Client: How does a binder grip a helical surface where greasy side chains sit among acidic ones? That is the problem on my target, an RGS domain-containing protein from Rhabditida, possibly one domain of it.

The target sequence is: MVVCCFGHFLKGEFSDENVDFWIECEEFRKMKEGKKSTIQKAHSIYNKYIAEQSPKEVNLDSDTRAATKAALENGAKPNMFSLAQTRIEQLMAKDSYRRFFKIKIIPGSINK

My starting nanobody is: EVQLVESGGGLVQAGGSLRLSCVASGITIETHLMAWYRQPPGNERDWVATIYGDRPLYADSVKGRFTVSRDNAKNTLYLQMNSLEPEDTATYYCWDRKNRIWGQGTLVTVSS

A model of the two together, with the target as the first chain:
């Protein structure tokens, strides 16, 4: 069975929730503050990527999650995901290095 | 047909500079997330830099030294590499996320 091309694009190596989240945050910045659709989109992004055990949960510390939840409840301003997005940028800046180590580190081997 | 073609690689001494180009044909890359990856000899492919819209992102190992850019009129992605180090030696690939295609790669060798 063929899964959507976008959803398959970097499974296990290049695709991950971090890039998807980052893109959605960039698009969210462009949405008009105060619209119902903006608030609905903010909830969608939060429930998909930030809520604990969410389907595409990104790796965030508890303080960042709490700050983002509070920002969601405070009217879903266009910059509400900025802290989380910055944390994910920092993680992605290390992400190719971590993928490199995962690929190079075979069970029972510590040699690089 | 749809192609990405890298060029601009070569041999350079440490501290030097190179500019890589990735010319796209058969597709328009203006709205795509485009990226540079590199594969050091004997290692796996590492992410280097991404550009989406006007927003670039960089791996920590290249921040401040590399600049990704795009010329939409020429349908071309660039990577300006300054202050090159021997650890930057790799085959560099451009990648179009939307179509999940790679270029053939261009070899960069940085001698000490």
């Amino acid at each position: 069975m063929v899964v959507c091309c976008f959803g398959h694009f970097l499974k296990g190596e290049f695709s991950d929730e971090n890039v998807d989240f980052w893109i959605e945050c960039e698009e969210f910045r462009k949405m008009k503050e105060g619209k119902k659709s903006t608030i609905q989109k903010a909830h969608s992004i939060y429930n998909k990527y930030i809520a604990e055990q969410s389907p595409k949960e990104v790796n965030l510390d508890s303080d960042t999650r709490a700050a983002t939840k509070a920002a969601l409840e405070n009217g879903a301003k266009p910059n509400m995901f900025s802290l989380a997005q910055t944390r994910i940028e920092q993680l992605m800046a290390k992400d190719s290095y971590r993928r490199f180590f995962k690929i190079k580190i075979i069970p029972g081997s510590i040699n690089k | 047909e749809v192609q990405l073609v890298e060029s601009g690689g070569g041999l350079v001494q440490a501290g030097g500079s190179l500019r890589l180009s990735c010319v796209a044909s058969g597709i328009t890359i203006e709205t795509h997330l485009m990226a540079w990856y590199r594969q050091p000899p004997g290692n796996e492919r590492d992410w280097v830099a991404t550009i989406y819209g006007d927003r670039p992102l960089y791996a920590d190992s290249v921040k401040g030294r590399f600049t990704v850019s795009r010329d939409n009129a020429k349908n071309t992605l660039y990577l300006q590499m300054n202050s090159l180090e021997p650890e930057d030696t790799a085959t560099y690939y451009c990648w179009d996320r939307k179509n999940r295609i790679w270029g053939q790669g261009t070899l960069v060798t940085v001698s000490s």

Consultant: It has to cover the nonpolar groups while leaving nearby charges with water or a polar partner. The target's Val19, Trp22 and Ile23 lie among Asp16, Asp20, Glu26 and Glu27, and another helical stretch contributes Glu89, Met92 and Ala93. All structures here are models, and all binding outcomes are predictions from them, not measurements. Numbering is sequential along each chain, with no antibody scheme.

Client: What happens if the binder takes tyrosine 52 to valine in CDR2 and tryptophan 95 to tyrosine in CDR3?

Consultant: This candidate is far inferior to the start by the score. Originally, Tyr52 lies against the target's Trp22, Ile23 and Glu26 and hydrogen-bonds to Glu27, while Trp95 touches the target's Leu10. The candidate cannot be placed reliably. Valine lacks tyrosine's reach and hydroxyl, but either substitution could be responsible.

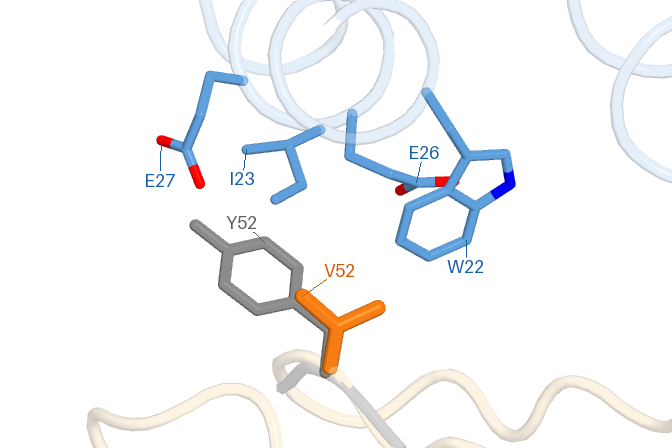
Tyrosine 52 to valine, overlaid on the earlier pose by target Trp22, Ile23, Glu26 and Glu27, with the old side chain gray, the new orange and the target blue. Throughout, dashed lines are the polar contacts of just the one model drawn; some don't hold up in repeat predictions, and the text doesn't count them.

Client: And tyrosine 52 to leucine with arginine 55 to lysine, both in CDR2?

Consultant: That is computed to be strongly unfavorable, and again the pose is uncertain. The binder's Arg55 normally rests on the target's Trp22 and forms salt bridges with Glu26 and Glu89, despite the target's Arg29 nearby. Lysine may span those acids less well, and leucine cannot hydrogen-bond to Glu27.

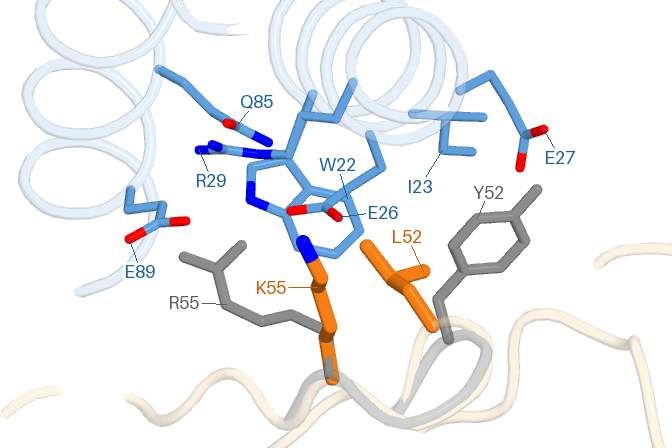
Tyrosine 52 to leucine and arginine 55 to lysine, overlaid on the earlier pose near target Trp22, Glu26, Glu27 and Glu89.

Client: What about leucine 33 to phenylalanine in CDR1 and threonine 50 to serine in CDR2?

Consultant: The pair is superior by the score and becomes the best design so far. Leu33 reached only the target's Ile23, whereas Phe33 covers Val19, Trp22 and Ile23. Ser50 grazes the target's Phe14, where threonine made no lasting contact. The binder shifts, bringing its Trp47 against Phe14 and its Arg97 and Arg100 into salt bridges with Asp16. Broader nonpolar coverage plausibly helps, though neither substitution is isolated.

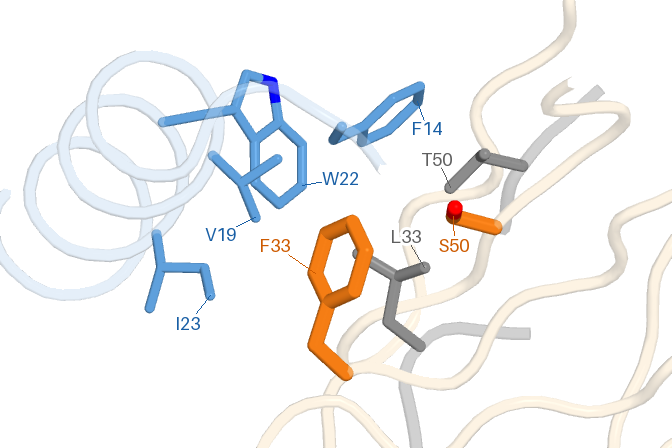
Leucine 33 to phenylalanine and threonine 50 to serine, with target Phe14, Val19, Trp22 and Ile23.

Client: Suppose we add tyrosine 52 to histidine and, in CDR3, arginine 97 to aspartate.

Consultant: The result is much inferior by the score, with no dependable pose. Arg97 touched the target's Val19 and paired with Asp16 and Asp20, which would probably repel an aspartate. Histidine may also be too short to reach Glu27.

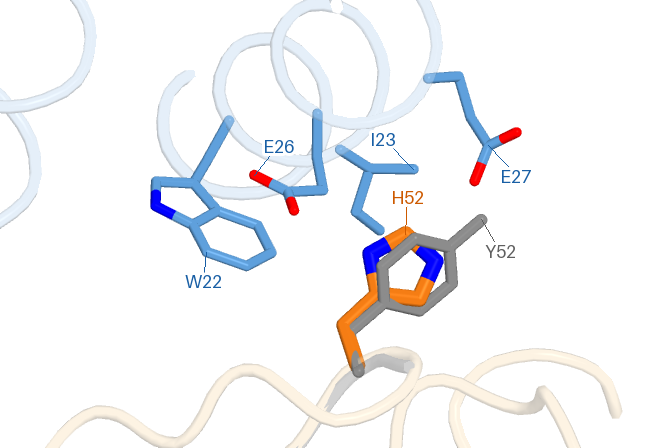
Tyrosine 52 to histidine, overlaid on the earlier pose by target Trp22, Ile23, Glu26 and Glu27.

Client: How about glutamate 30 to arginine in CDR1, with arginine 97 to histidine?

Consultant: This is computed to be favorable, so both carry forward. His97 gives up arginine's salt bridges but sits against the target's Asp16 and Val19 and hydrogen-bonds to Asp20. In the adjusted pose, the binder's Arg100 also pairs with Asp20. Position 30 has no stable contact before or after, although a positive charge might suit this acidic site from a distance.

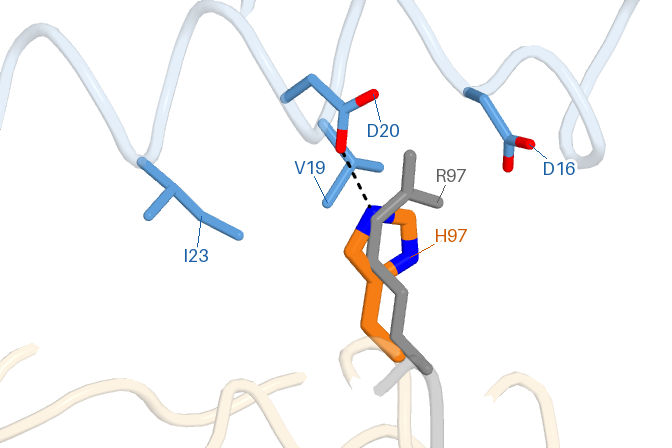
Arginine 97 to histidine, with target Asp16, Val19, Asp20 and Ile23.

Client: What do proline 56 to threonine and alanine 59 to valine do in CDR2?

Consultant: By the score they are superior, and both join the best design so far. Ala59 only brushed the target's Ala93; after a shift in pose, the larger Val59 rests against the target's Asp95. Neither residue at 56 keeps contact with the target. A snugger fit at 59 or a change in loop flexibility could explain the gain.

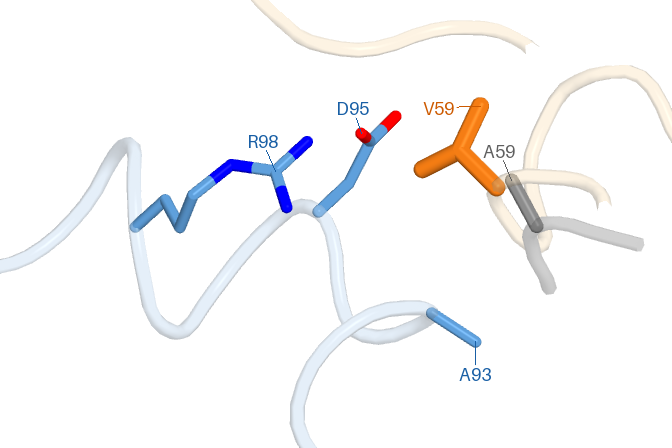
Alanine 59 to valine, with target Ala93, Asp95 and Arg98.

Client: And phenylalanine 33 to isoleucine, plus leucine 57 to methionine in CDR2?

Consultant: They are computed to be very unfavorable. Met57 keeps leucine's contacts with the target's Trp22 and Glu89 and adds Met92. Ile33, however, retains only Ile23, and the binder's Arg100 loses Asp20. The extra contact at 57 may not make up for the missing ring.

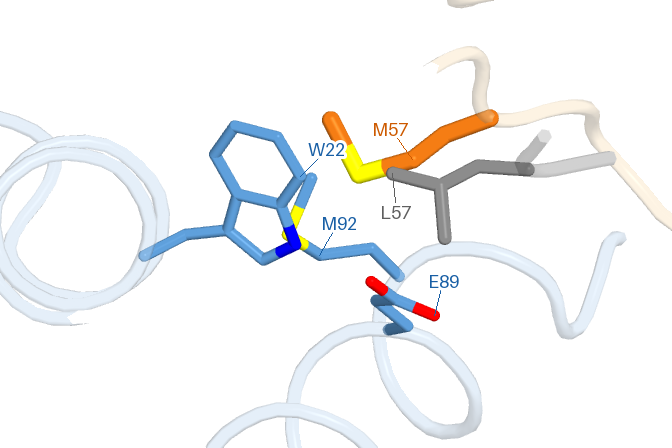
Leucine 57 to methionine, with target Trp22, Glu89 and Met92.

Client: What of tyrosine 52 to tryptophan, with arginine 100 to threonine in CDR3?

Consultant: That candidate is inferior by the score, by a wide margin. The pose moves, and Trp52 touches the same target residues as tyrosine but without the hydrogen bond to Glu27. Thr100 gives up the salt bridges to Asp16 and Asp20. Either polar loss might matter.

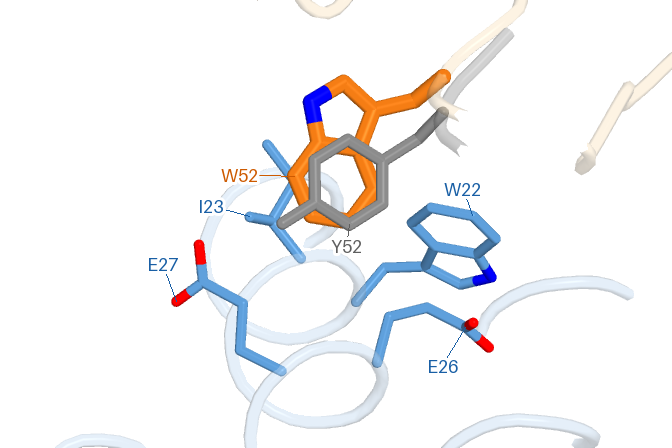
Tyrosine 52 to tryptophan, with target Trp22, Ile23, Glu26 and Glu27.

Client: Take tyrosine 52 to alanine and arginine 100 to lysine.

Consultant: The computed effect is heavily unfavorable. In a shifted pose, Ala52 touches only the target's Trp22, leaving Ile23, Glu26 and Glu27 behind. Lys100 merely skims Asp20, so keeping the charge does not preserve the salt bridges.

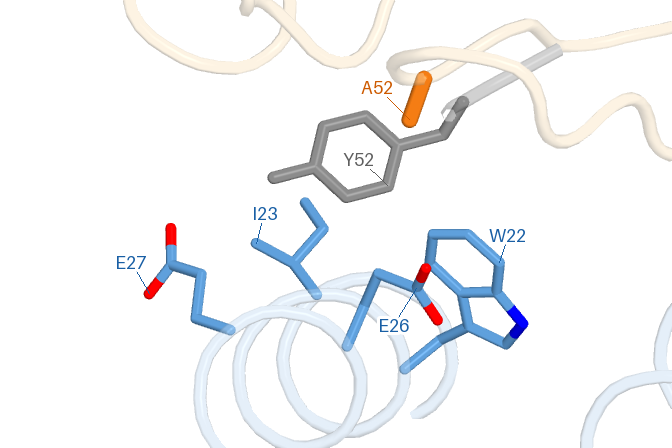
Tyrosine 52 to alanine, with target Trp22, Ile23, Glu26 and Glu27.

Client: How does tyrosine 58 to methionine in CDR2 fare with arginine 100 to serine?

Consultant: It is about level by the score, and neither is adopted. Met58, like tyrosine, only grazes the target's Ala93. The pose shifts and Ser100 loses both salt bridges, at no apparent net cost. That suggests Arg100 is dispensable and points to position 52 in the previous two candidates.

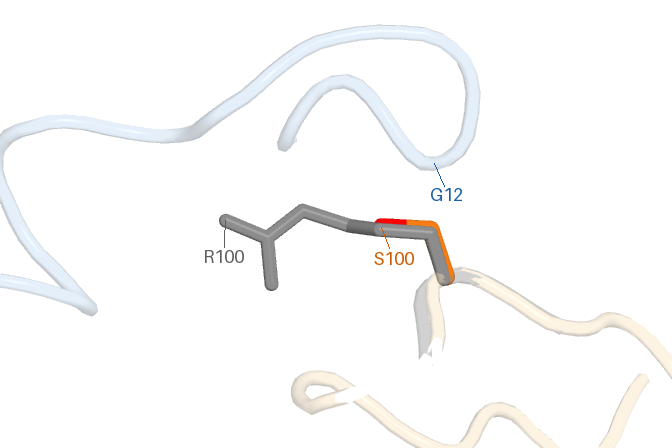
Arginine 100 to serine near target Gly12, with the old binder overlaid on the new pose.

Client: What follows from phenylalanine 33 to aspartate and tyrosine 58 to alanine?

Consultant: A candidate that is far inferior by the score and has no trustworthy pose. Tyr58 had little contact to lose. The likelier cause is Asp33, which would put a charge where the ring covered the target's Val19, Trp22 and Ile23.

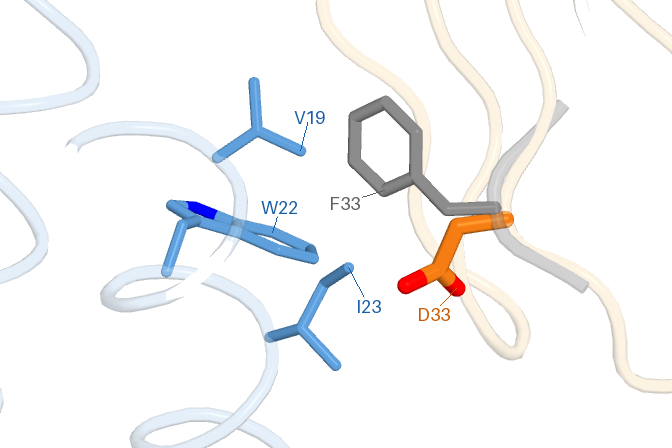
Phenylalanine 33 to aspartate, overlaid on the earlier pose by target Val19, Trp22 and Ile23.

Client: And tyrosine 52 to histidine together with valine 59 to glutamate?

Consultant: Together they are computed to be markedly unfavorable. The binder repositions, and His52 keeps the target's Trp22 and Ile23 but loses Glu26 and Glu27. Glu59 lies against the target's Ser96 instead of Asp95, perhaps because the two acids repel.

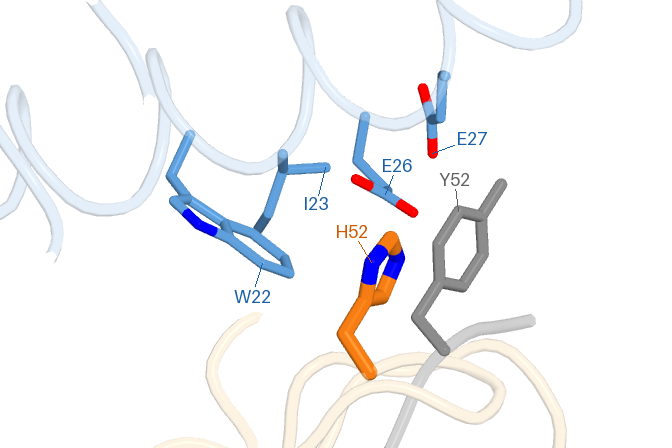
Tyrosine 52 to histidine, with target Trp22, Ile23, Glu26 and Glu27.

Client: Consider tyrosine 52 to methionine and leucine 57 to tyrosine.

Consultant: By the score this is greatly inferior, and its placement is unresolved. Methionine offers neither a ring nor a hydroxyl for the target's Glu27, and tyrosine may fit poorly in leucine's place by Trp22 and Glu89.

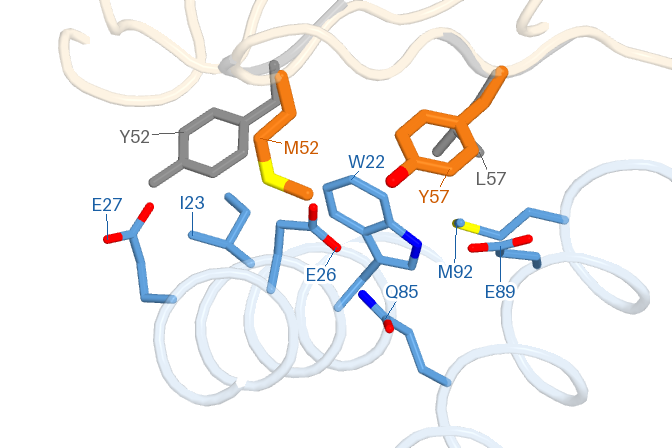
Tyrosine 52 to methionine and leucine 57 to tyrosine, overlaid on the earlier pose near target Trp22, Glu27 and Glu89.

Client: What about tyrosine 58 to arginine and histidine 97 to phenylalanine?

Consultant: That is computed to be sharply unfavorable. Arg58 still just brushes the target's Ala93. Phe97 keeps Val19 and adds Phe14, Phe101 and Ile103, and as the pose changes, the binder's Tyr37, Arg45 and Trp47 gain nonpolar contacts too. But the hydrogen bond to Asp20 disappears, along with Arg100's salt bridges. The added packing may not repay leaving those acids unpartnered.

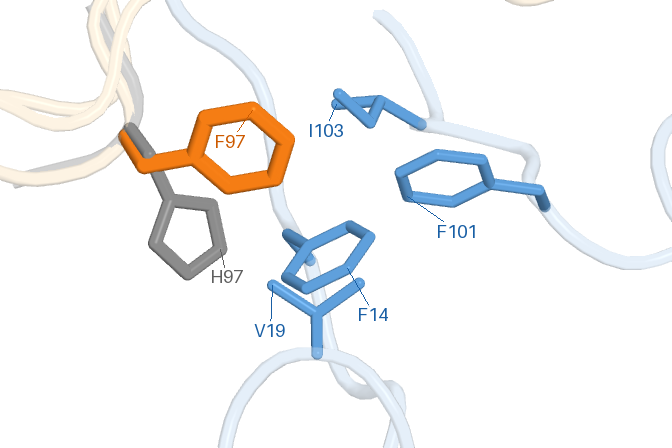
Histidine 97 to phenylalanine, with target Phe14, Val19, Phe101 and Ile103 and the old binder overlaid on the new pose.

Client: And phenylalanine 33 to tyrosine with leucine 57 to tyrosine?

Consultant: The score puts that pair as much inferior. Tyr33 still covers the target's Val19, Trp22 and Ile23, while Tyr57, in a shifted pose, keeps Glu89 but loses Trp22. That loss is the visible suspect, although burying a hydroxyl at 33 could also cost something.

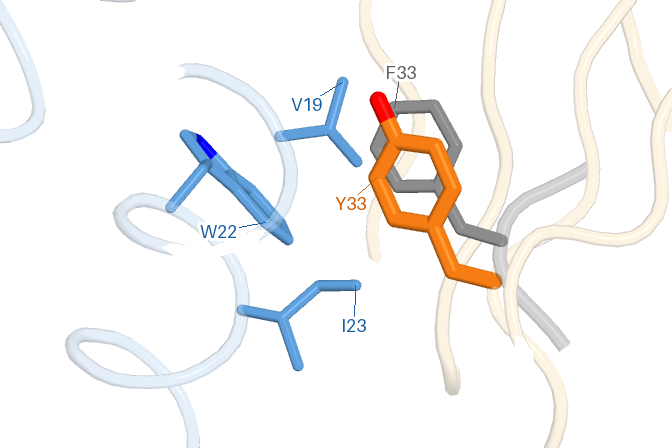
Phenylalanine 33 to tyrosine, with target Val19, Trp22 and Ile23.

Client: How do leucine 57 to glycine and tyrosine 58 to methionine compare?

Consultant: They are computed to be highly unfavorable. Gly57 loses the target's Trp22 and Glu89, though the binder moves and its Trp47 gains Ala93. Met58 again grazes Ala93. Since Met58 was tolerated earlier, the missing leucine is the probable cause.

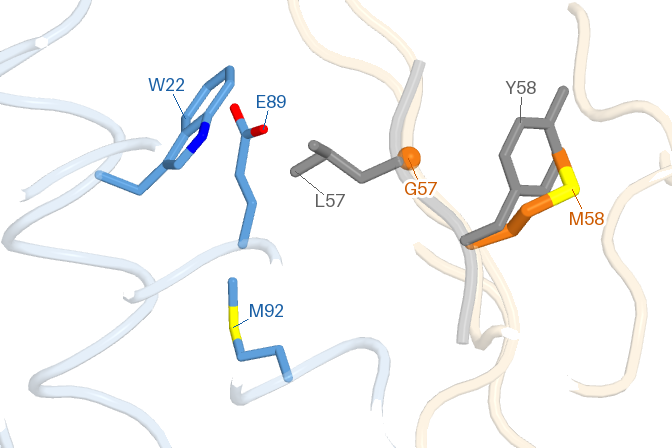
Leucine 57 to glycine and tyrosine 58 to methionine, with target Trp22, Glu89 and Met92.

Client: Suppose phenylalanine 33 to asparagine comes with valine 59 to lysine.

Consultant: The candidate is far inferior by the score. Asn33 holds only the target's Ile23, and Lys59 trades contact with Asp95 for a hydrogen bond to the backbone of the target's Lys94. As the binder shifts, its Leu57 loses Glu89, His97 loses Val19, and Arg100 leaves Asp16 and nears the target's Lys56, a like charge. Either substitution could start this loosening.

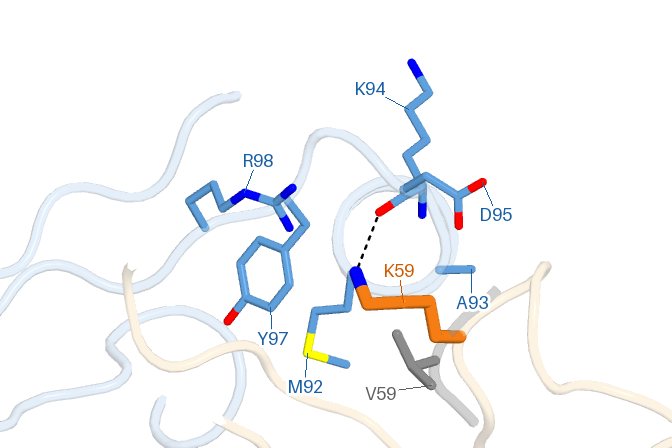
Valine 59 to lysine, with target Ala93, Lys94, Asp95 and Arg98.

Client: What about tyrosine 58 to asparagine and tryptophan 95 to phenylalanine?

Consultant: They are computed to be roughly neutral and are not kept. The pose moves, but Asn58 skims the target's Ala93 as tyrosine did, and neither ring at binder position 95 has a persistent contact. Both positions seem peripheral in this design.

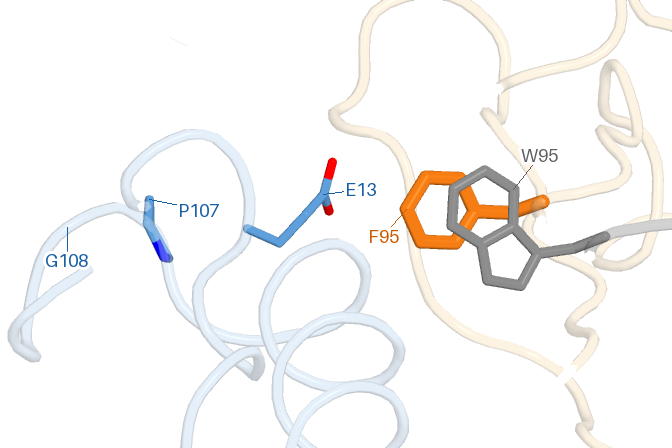
Tryptophan 95 to phenylalanine, with target Glu13, Pro107 and Gly108.

Client: And tyrosine 52 to arginine with leucine 57 to phenylalanine?

Consultant: That is computed to be strongly unfavorable, with no reliable pose. Arginine might seem suited to the target's Glu26 and Glu27, but it probably cannot reproduce tyrosine's fit against Trp22 and Ile23. Phe57 also changes the shape presented to Trp22, so the blame cannot be divided.

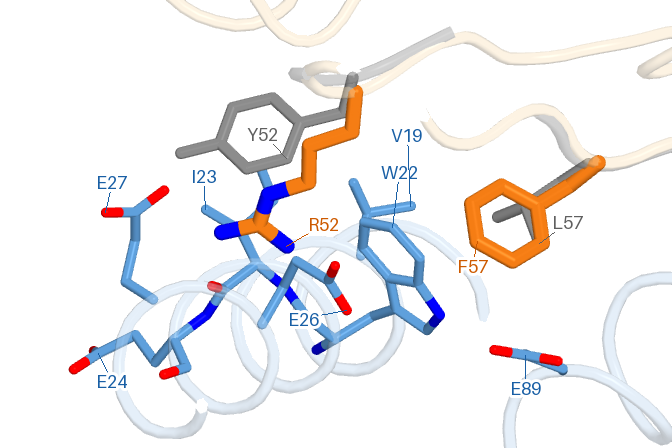
Tyrosine 52 to arginine and leucine 57 to phenylalanine, overlaid on the earlier pose near target Trp22, Ile23, Glu26, Glu27 and Glu89.

Client: Which design is best overall?

Consultant: The one carrying Arg30, Phe33, Ser50, Thr56, Val59 and His97. It is far superior to the start by the score, and its interface is modeled with confidence.

Its sequence is: EVQLVESGGGLVQAGGSLRLSCVASGITIRTHFMAWYRQPPGNERDWVASIYGDRTLYVDSVKGRFTVSRDNAKNTLYLQMNSLEPEDTATYYCWDHKNRIWGQGTLVTVSS

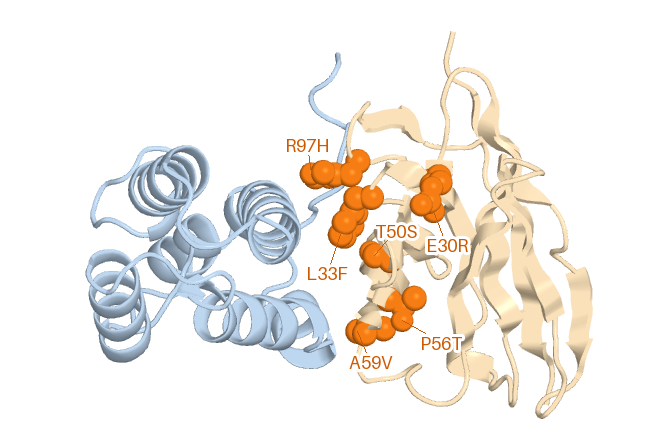
The whole final complex, with the target pale blue, the binder pale orange and side chains that differ from the start as orange spheres.

Client: So what does this target want from a binder?

Consultant: The predictions favor covering its Val19, Trp22 and Ile23 while offering polar partners to the surrounding acids. On the binder, that means phenylalanine at 33, a compact leucine at 57 against Trp22, and tyrosine at 52, whose ring covers the patch while its hydroxyl can reach Glu27. Every candidate that replaces Tyr52 fares far worse, though each has a second substitution.

Around that core, the favored model has the binder's Arg55 bridging Glu26 and Glu89, His97 hydrogen-bonding to Asp20, and a small nonpolar Val59 against Asp95. The binder's Trp47 rests on the target's Met92 and Arg98, its Asp60 engages Ala93 and Lys94, and its Ser61 bonds to Asp95, though none of these binder residues is varied. Binder positions 58, 95 and 100 appear more forgiving.

The predictions disfavor smaller or polar residues at 33, glycine or aromatic rings at 57, charges at 59, and aspartate or phenylalanine at 97. Because the substitutions all come in pairs, these preferences are inferences, and extra contacts alone do not bring better predicted binding.